# A minibinder along a strand of a DUF234 protein

The starting design is a 79-residue minibinder that lays its second strand alongside a strand of the target, the DUF234 domain-containing protein of Mobiluncus mulieris. Its second helix rests against a neighboring target loop.

Target sequence: MYTGRAAFQATVAPELNSFMGLGFEQIVADLFDRANTAGELAESYPTRGRWWGTDPDTRQAEEIDLVAGSKTTTLFMEAKWVNRPIGLDVLETLERRSTLVPTPRKRQKHYAIYAKQGFTSELVALAEKRPDLALYSFL

Starting binder: MRKIEVLEVNLSEDFEKAVDEAIEFAKDVLSPEDVREILEAMAEADNDTVLLFEKGNNTLIMIYDKETKTVKLIKVTIQ

The predicted pose of the binder on its target:
Amino acid sequence: MYTGRAAFQATVAPELNSFMGLGFEQIVADLFDRANTAGELAESYPTRGRWWGTDPDTRQAEEIDLVAGSKTTTLFMEAKWVNRPIGLDVLETLERRSTLVPTPRKRQKHYAIYAKQGFTSELVALAEKRPDLALYSFL
Amino acid sequence: MRKIEVLEVNLSEDFEKAVDEAIEFAKDVLSPEDVREILEAMAEADNDTVLLFEKGNNTLIMIYDKETKTVKLIKVTIQ
């Protein structure tokens, strides 16, 4: 569980920031694992992983927090702990990164974004029309 | 208590041997179909990449070097 970060961060030691970062990633992974086991996701994902690699065009290092696989689908997921709604730019970045990941070619790609403060209306509307996109808010 | 196992395979010399060895190595984490398809995708990739998978008490890391076409597989088991 997270509390208001901006005001607290102004007075807080670095180890609390590190703890909150580790806590959020762990909480997101735990929520994914629980939902996955309980059959609450669109599919069951037997494996969960992470990816790091280079973009051959920009030569920059890239990373995806969670890459999960099912029989028919590769799921790419990004988690954001920020004090603003998450918009289309985060999805577009995640989609671009997913093209760099060596994944089974027969599987469709799905995307998920976990965010502290929710999502812009544009991204929510898009997710309502795209079965390959899921949005999760942490309250 | 952790157990660490390492395997290195070459995708350009004998791809089927690499797949067979990787399947046995990764069996606690990835299905044979997943292993084959990931290695096929790595062999065609034009970038260095690292994939990490977790299942149960096992972590499998696959490190692909595109210049040498090798994959280092590392399996860490918490017992």

Binder Asp48, Val50, Leu52 and Glu54 form backbone hydrogen bonds with target Thr54, Trp52, Arg50 and Arg48, respectively. Binder Ala41, Met42, Thr49 and Leu51 gather around target Pro102, while binder Asp34, Glu44 and Glu54 form salt bridges with target arginines.

The structures are computed, and each binding outcome is a prediction from the modeled interface, not a measurement. Every mutant changes the binder and is compared with the baseline, the best design so far.

## Glu44 to Asp

Glu44, on the binder's second helix, forms a salt bridge with target Arg105. With Asp, predicted affinity is about the same, and Glu stays. The bridge survives, probably because the flexible arginine can reach either acid.

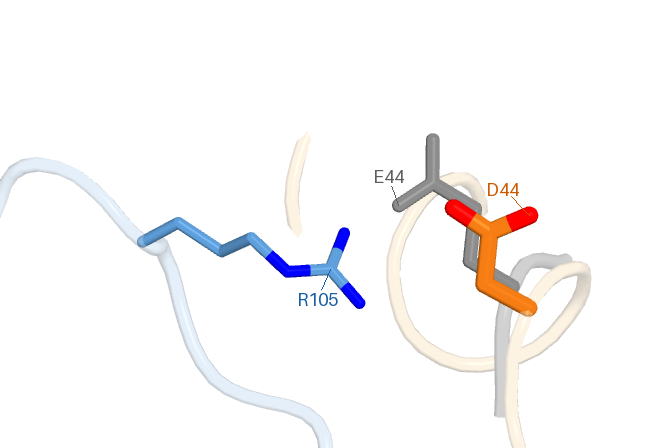
Binder Glu44 to Asp beside target Arg105, with the old side chain gray, the new one orange and the target blue. Each close-up shows one of several predicted models, with close polar atoms joined by dashes; the description keeps to bonds found in a majority of the models.

## Phe53 to Tyr

Phe53, on the binder's pairing strand, only grazes target Arg48 and Gly49. Predicted affinity is higher with Tyr, which joins the baseline. The ring now also brushes target Thr47, and binder Ala41 gains contact with target Thr103. The hydroxyl's extra reach may help, though the ring's contacts remain light.

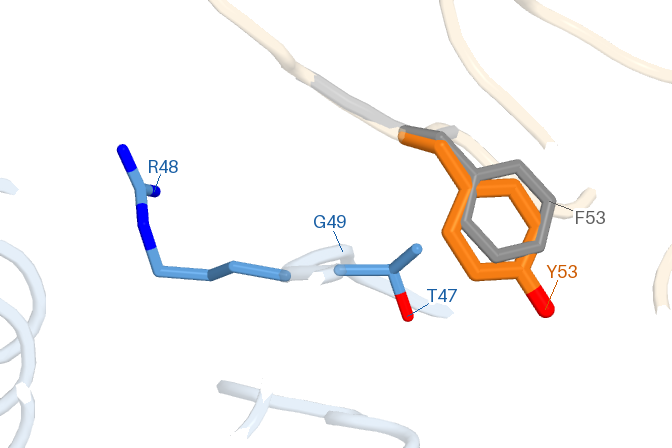
Phe53 to Tyr near target Thr47, Arg48 and Gly49, with the old binder laid onto the new pose.

## Thr49 to Phe

Binder Thr49 hydrogen-bonds to target Trp51 and the backbone of target Trp52, and leans on target Pro102. Phe gives far lower predicted affinity and is dropped. The binder cannot be placed reliably; a large ring without a hydroxyl probably fits poorly in this partly polar niche.

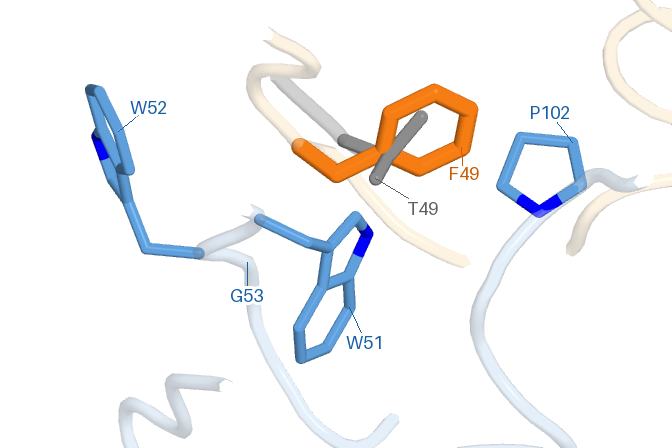
Thr49 to Phe, with target Trp51, Trp52, Gly53 and Pro102.

## Leu51 to Val

On the same face of the strand, binder Leu51 lies against target Trp51 and Pro102. Predicted affinity is much lower for Val, so Leu remains. No dependable binding arrangement emerges, perhaps because Val is too short to fill this hydrophobic patch.

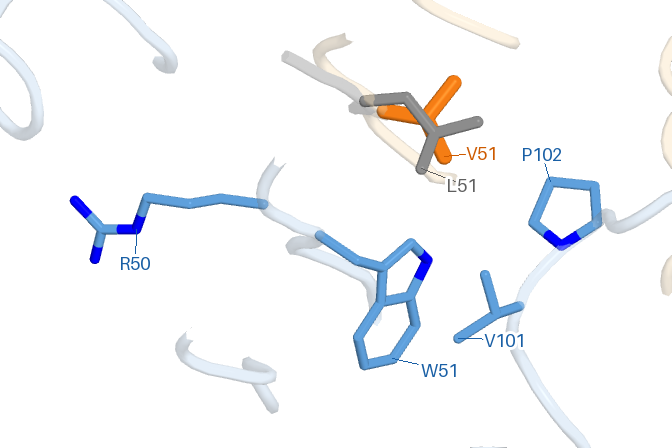
Leu51 to Val, with target Arg50, Trp51, Val101 and Pro102.

## Leu52 to Ile

Binder Leu52 pairs its backbone with target Arg50 and touches target Trp52. The Ile mutant has lower predicted affinity and is set aside. Both contacts persist, and binder Tyr53 even settles against target Gly49, so the contacts do not explain the loss.

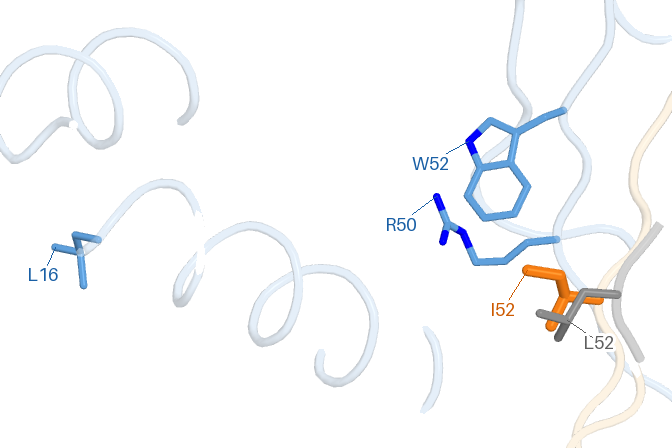
Leu52 to Ile, with target Leu16, Arg50 and Trp52.

## Thr49 to Ser

This change removes a methyl group from binder Thr49, which contacts target Trp51, Trp52 and Pro102. Predicted affinity is higher, and Ser is carried forward. It keeps the hydrogen bond to target Trp51 and the Pro102 contact but loses the bond to the Trp52 backbone, while binder Tyr53 closes onto target Gly49. The smaller side chain may let the strands seat more comfortably.

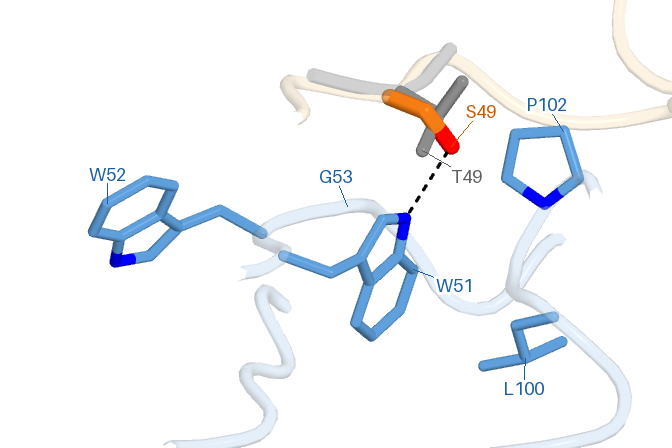
Thr49 to Ser, with target Trp51, Trp52, Gly53, Leu100 and Pro102.

## Leu51 to Tyr

In this baseline, binder Leu51 rests on target Trp51. Tyr sends predicted affinity far lower and is discarded. The binder's placement becomes uncertain. Since both smaller Val and larger Tyr fare badly, the site seems to need Leu's size and shape.

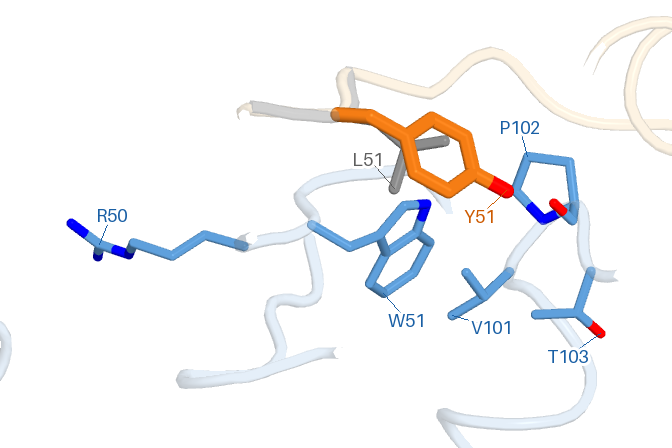
Leu51 to Tyr, laid onto the earlier design's pose, with target Arg50, Trp51, Val101, Pro102 and Thr103.

## Tyr64 to Phe

Tyr64, on the binder's third strand, makes no lasting contact with the target. Predicted affinity is essentially unchanged with Phe, and the baseline stands. Phe makes none either, suggesting that this hydroxyl matters little to the interface.

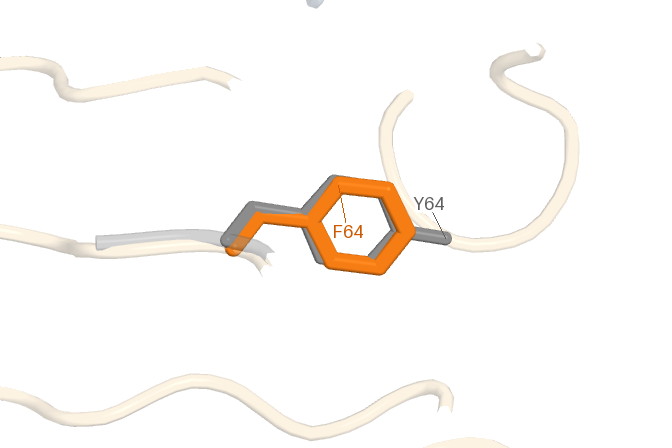
Tyr64 to Phe, with no target residue close enough to draw.

## Asp46 to Asn, Leu52 to Glu and Ile78 to Val

Binder Asp46, in a loop, touches target Pro56; binder Leu52 engages target Arg50 and Trp52; and Ile78, on the binder's fourth strand, is off the interface. Together the changes yield higher predicted affinity, and all are kept.

Asn46 only skims the proline, Glu52 preserves Leu's contacts, and Val78 stays clear of the target. An acid may suit this arginine-rich surface, but no new salt bridge appears, and no single change can take the credit.

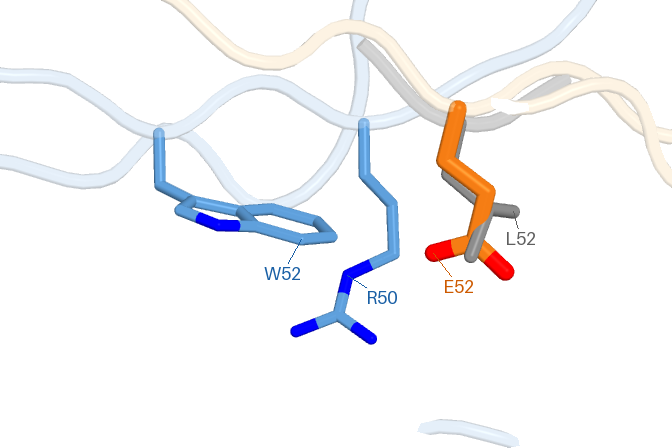
Leu52 to Glu, with target Arg50 and Trp52.

## Tyr53 to His

Binder Tyr53 now lies across target Thr47 and Gly49. Predicted affinity is lower with His, so Tyr stays. His merely brushes target Arg48 and Gly49, and binder Leu30 loses target Thr47, although binder Asn46 gains firmer contact with target Pro56. The smaller ring probably covers this stretch less well.

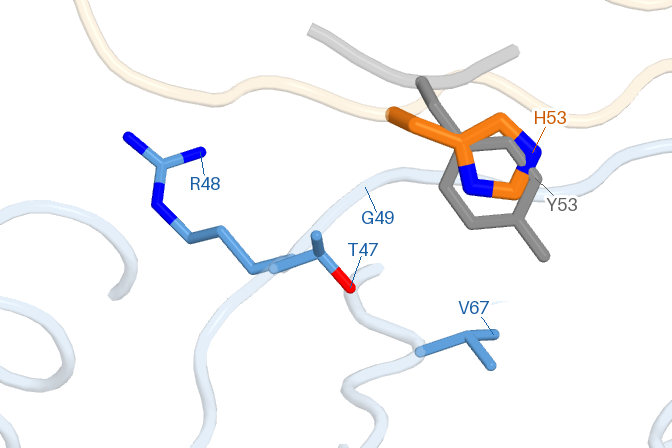
Tyr53 to His, with target Thr47, Arg48, Gly49 and Val67.

## Ala26 to Gly

Ala26 sits in the binder's first helix, without regular target contact. Gly brings higher predicted affinity and enters the baseline. It does not engage the target either, but binder Tyr53 gains contact with target Arg48. Gly usually destabilizes helices, so the benefit may be indirect, through a small shift in the binder's packing.

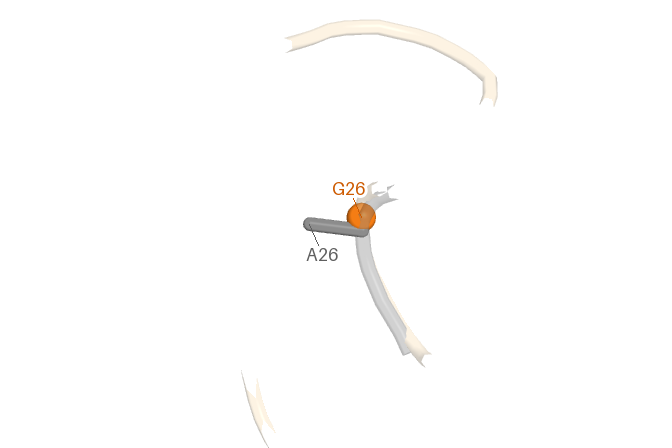
Ala26 to Gly, with no target residue near enough to show.

## Phe25 to Leu, Val50 to Ile and Ile74 to Thr

Binder Val50 meets target Trp52 through both backbone pairing and packing, while binder Phe25 (first helix) and Ile74 (fourth strand) lie outside the interface. Predicted affinity is higher, making this mutant the baseline. Ile50 keeps the same contacts, and Leu25 and Thr74 add none. Ile may cover the tryptophan better, but its contribution is not isolated.

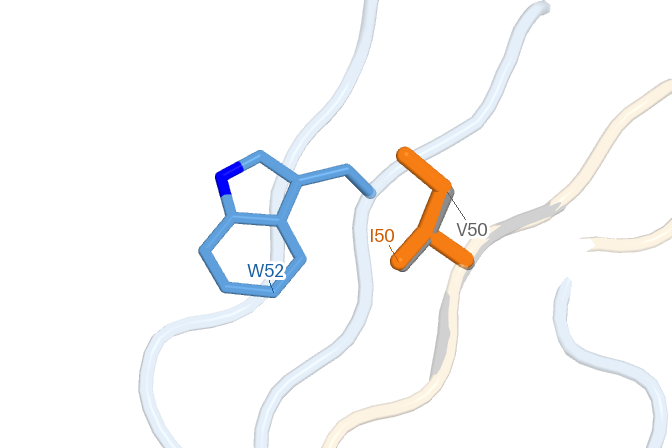
Val50 to Ile, with target Trp52.

## Asp34 to Leu, Glu44 to Tyr and Ser49 to Asn

Binder Asp34 and Glu44 form salt bridges with target Arg107 and Arg105, and binder Ser49 contacts target Trp51 and Pro102. The combination has far lower predicted affinity and is not kept.

Both bridges disappear: Leu34 touches target Pro104 instead, and Tyr44 finds no consistent partner. Asn49 retains Ser's contacts, and binder Glu54 adds a backbone hydrogen bond to target Thr47. Lost charge pairing and crowding at position 49 could both contribute.

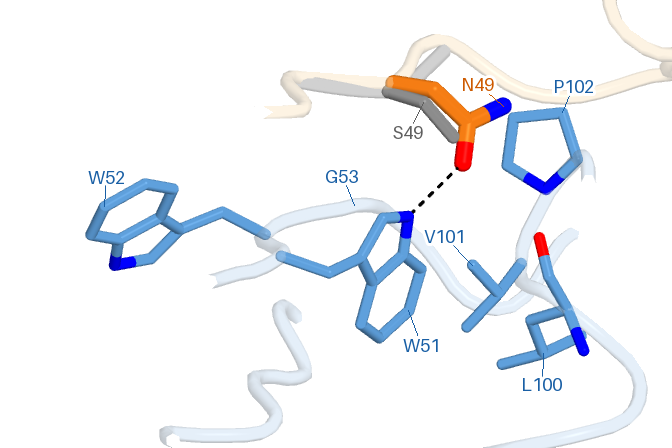
Ser49 to Asn, with target Trp51, Trp52, Gly53, Leu100, Val101 and Pro102.

## Asn46 to Ser

Binder Asn46 makes glancing contact with target Pro56. Ser leaves predicted affinity about level, so Asn is retained. The proline contact stays faint, and binder Asp48 loses its backbone bond to target Thr54, suggesting some tolerance at this end of the pairing.

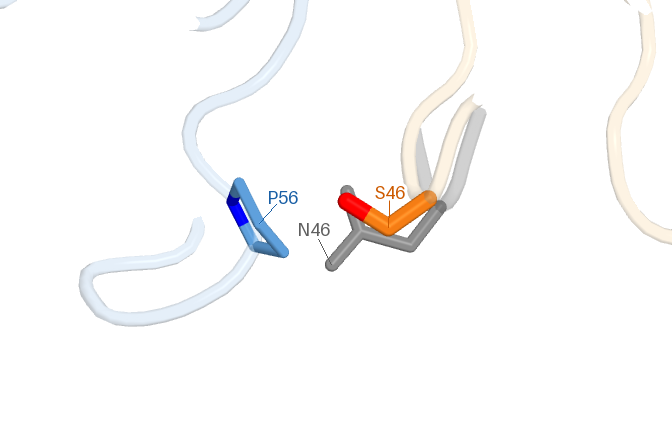
Asn46 to Ser, with target Pro56.

## Ser49 to Ile, Ile50 to Val and Tyr53 to Asn

Along the binder's strand, Ser49 contacts target Trp51 and Pro102, Ile50 meets target Trp52, and Tyr53 covers target Thr47 through Gly49. Predicted affinity comes out much lower, and the baseline holds.

Ile49 touches the proline but cannot hydrogen-bond to target Trp51, Val50 keeps its contacts, and Asn53 scarcely reaches the target. The second helix's contacts also rearrange, with binder Glu37 trading its bridge to target Arg107 for a bond to the backbone of target Arg105. Losing the hydroxyl and the ring plausibly hurts, though the effects cannot be separated.

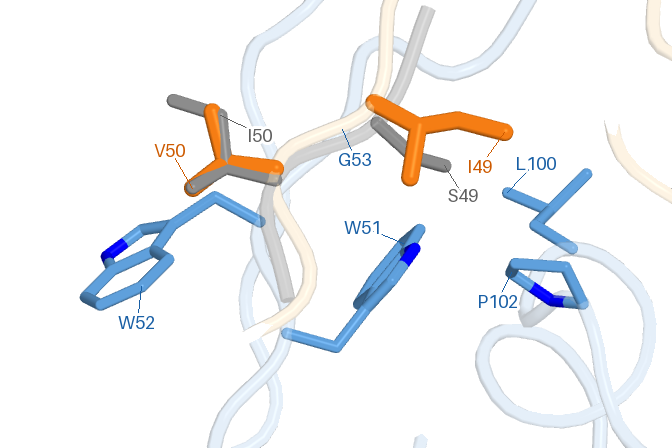
Ser49 to Ile and Ile50 to Val, with target Trp51, Trp52, Gly53, Leu100 and Pro102.

## Glu52 to Asp

Binder Glu52 pairs with the backbone of target Arg50 and lies against target Trp52. Shortening it to Asp gives lower predicted affinity, so Glu remains. The contacts are unchanged and offer no explanation. Considering the earlier Ile result too, the site may prefer a side chain that, like Leu or Glu, extends its hydrocarbon without branching next to the backbone.

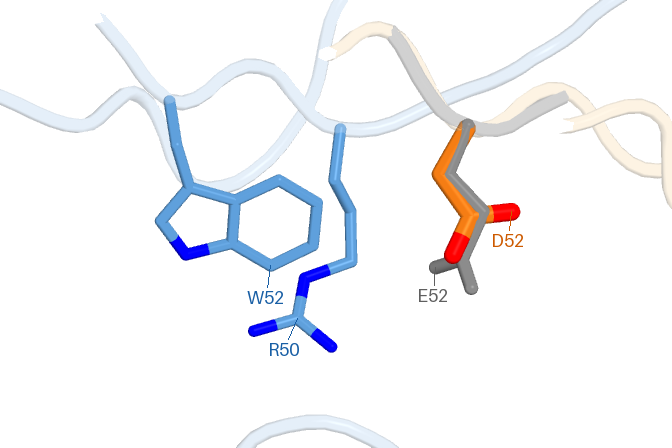
Glu52 to Asp, with target Arg50 and Trp52.

## Glu37 to Met, Ser49 to Val and Tyr53 to Gln

Binder Glu37 touches target Pro104 and bridges to target Arg107; binder Ser49 contacts target Trp51 and Pro102; and binder Tyr53 spans target Thr47 through Gly49. Predicted affinity is far lower, and none of the changes is adopted. There is no trustworthy complex to inspect, but removing a charge, a small hydrogen-bonding group and a ring probably weakens several anchors at once.

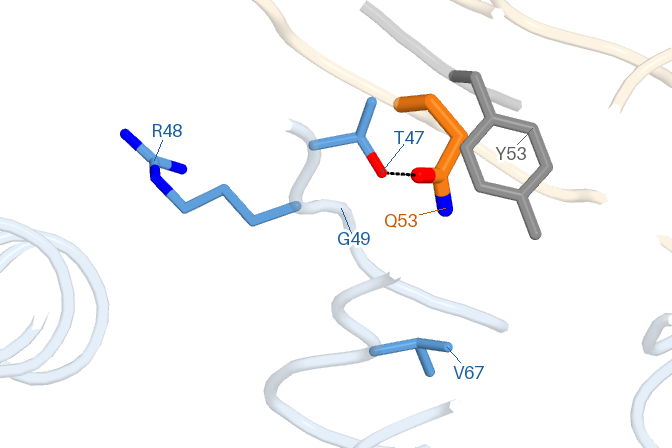
Tyr53 to Gln, with target Thr47, Arg48, Gly49 and Val67.

## The final design and what the target favors

The best design carries Phe25 to Leu, Ala26 to Gly, Asp46 to Asn, Thr49 to Ser, Val50 to Ile, Leu52 to Glu, Phe53 to Tyr, Ile74 to Thr and Ile78 to Val. Its predicted affinity is far higher than the starting design's, and its interface is modeled with confidence.

Final binder: MRKIEVLEVNLSEDFEKAVDEAIELGKDVLSPEDVREILEAMAEANNDSILEYEKGNNTLIMIYDKETKTVKLTKVTVQ

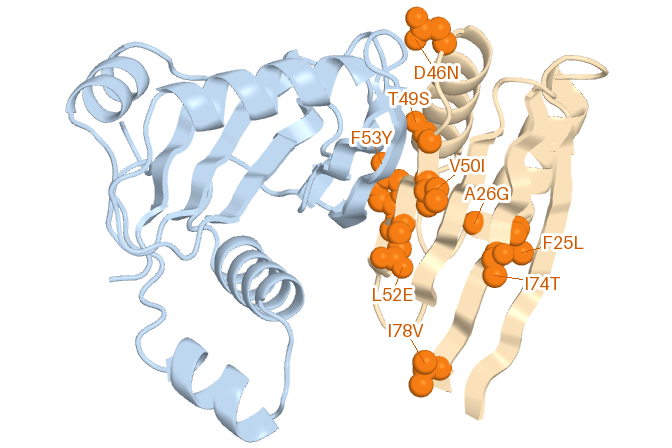
The final complex, with the target pale blue, the binder pale orange and side chains that differ from the start as orange spheres.

The predictions favor backbone pairing through binder residues 48 to 54, with closely fitted side chains. Facing target Trp51 and Pro102, they prefer a small hydroxyl-bearing Ser at binder position 49 and Leu at 51. Against target Trp52, the best design has Ile50 and Glu52, although each arrived with other changes. Tyr is favored at binder position 53, covering target Thr47 through Gly49. On the binder's helix, Ala41 and Met42 meet target Pro102, while acids at 34, 37 and 44 complement target Arg105 and Arg107, as binder Glu54 does target Arg48.

The predictions discourage bulk at binder position 49, Val or Tyr at 51, Ile or Asp at 52, and a smaller ring at 53. Removing the helix's acids also looks risky, though that evidence comes only from combined changes.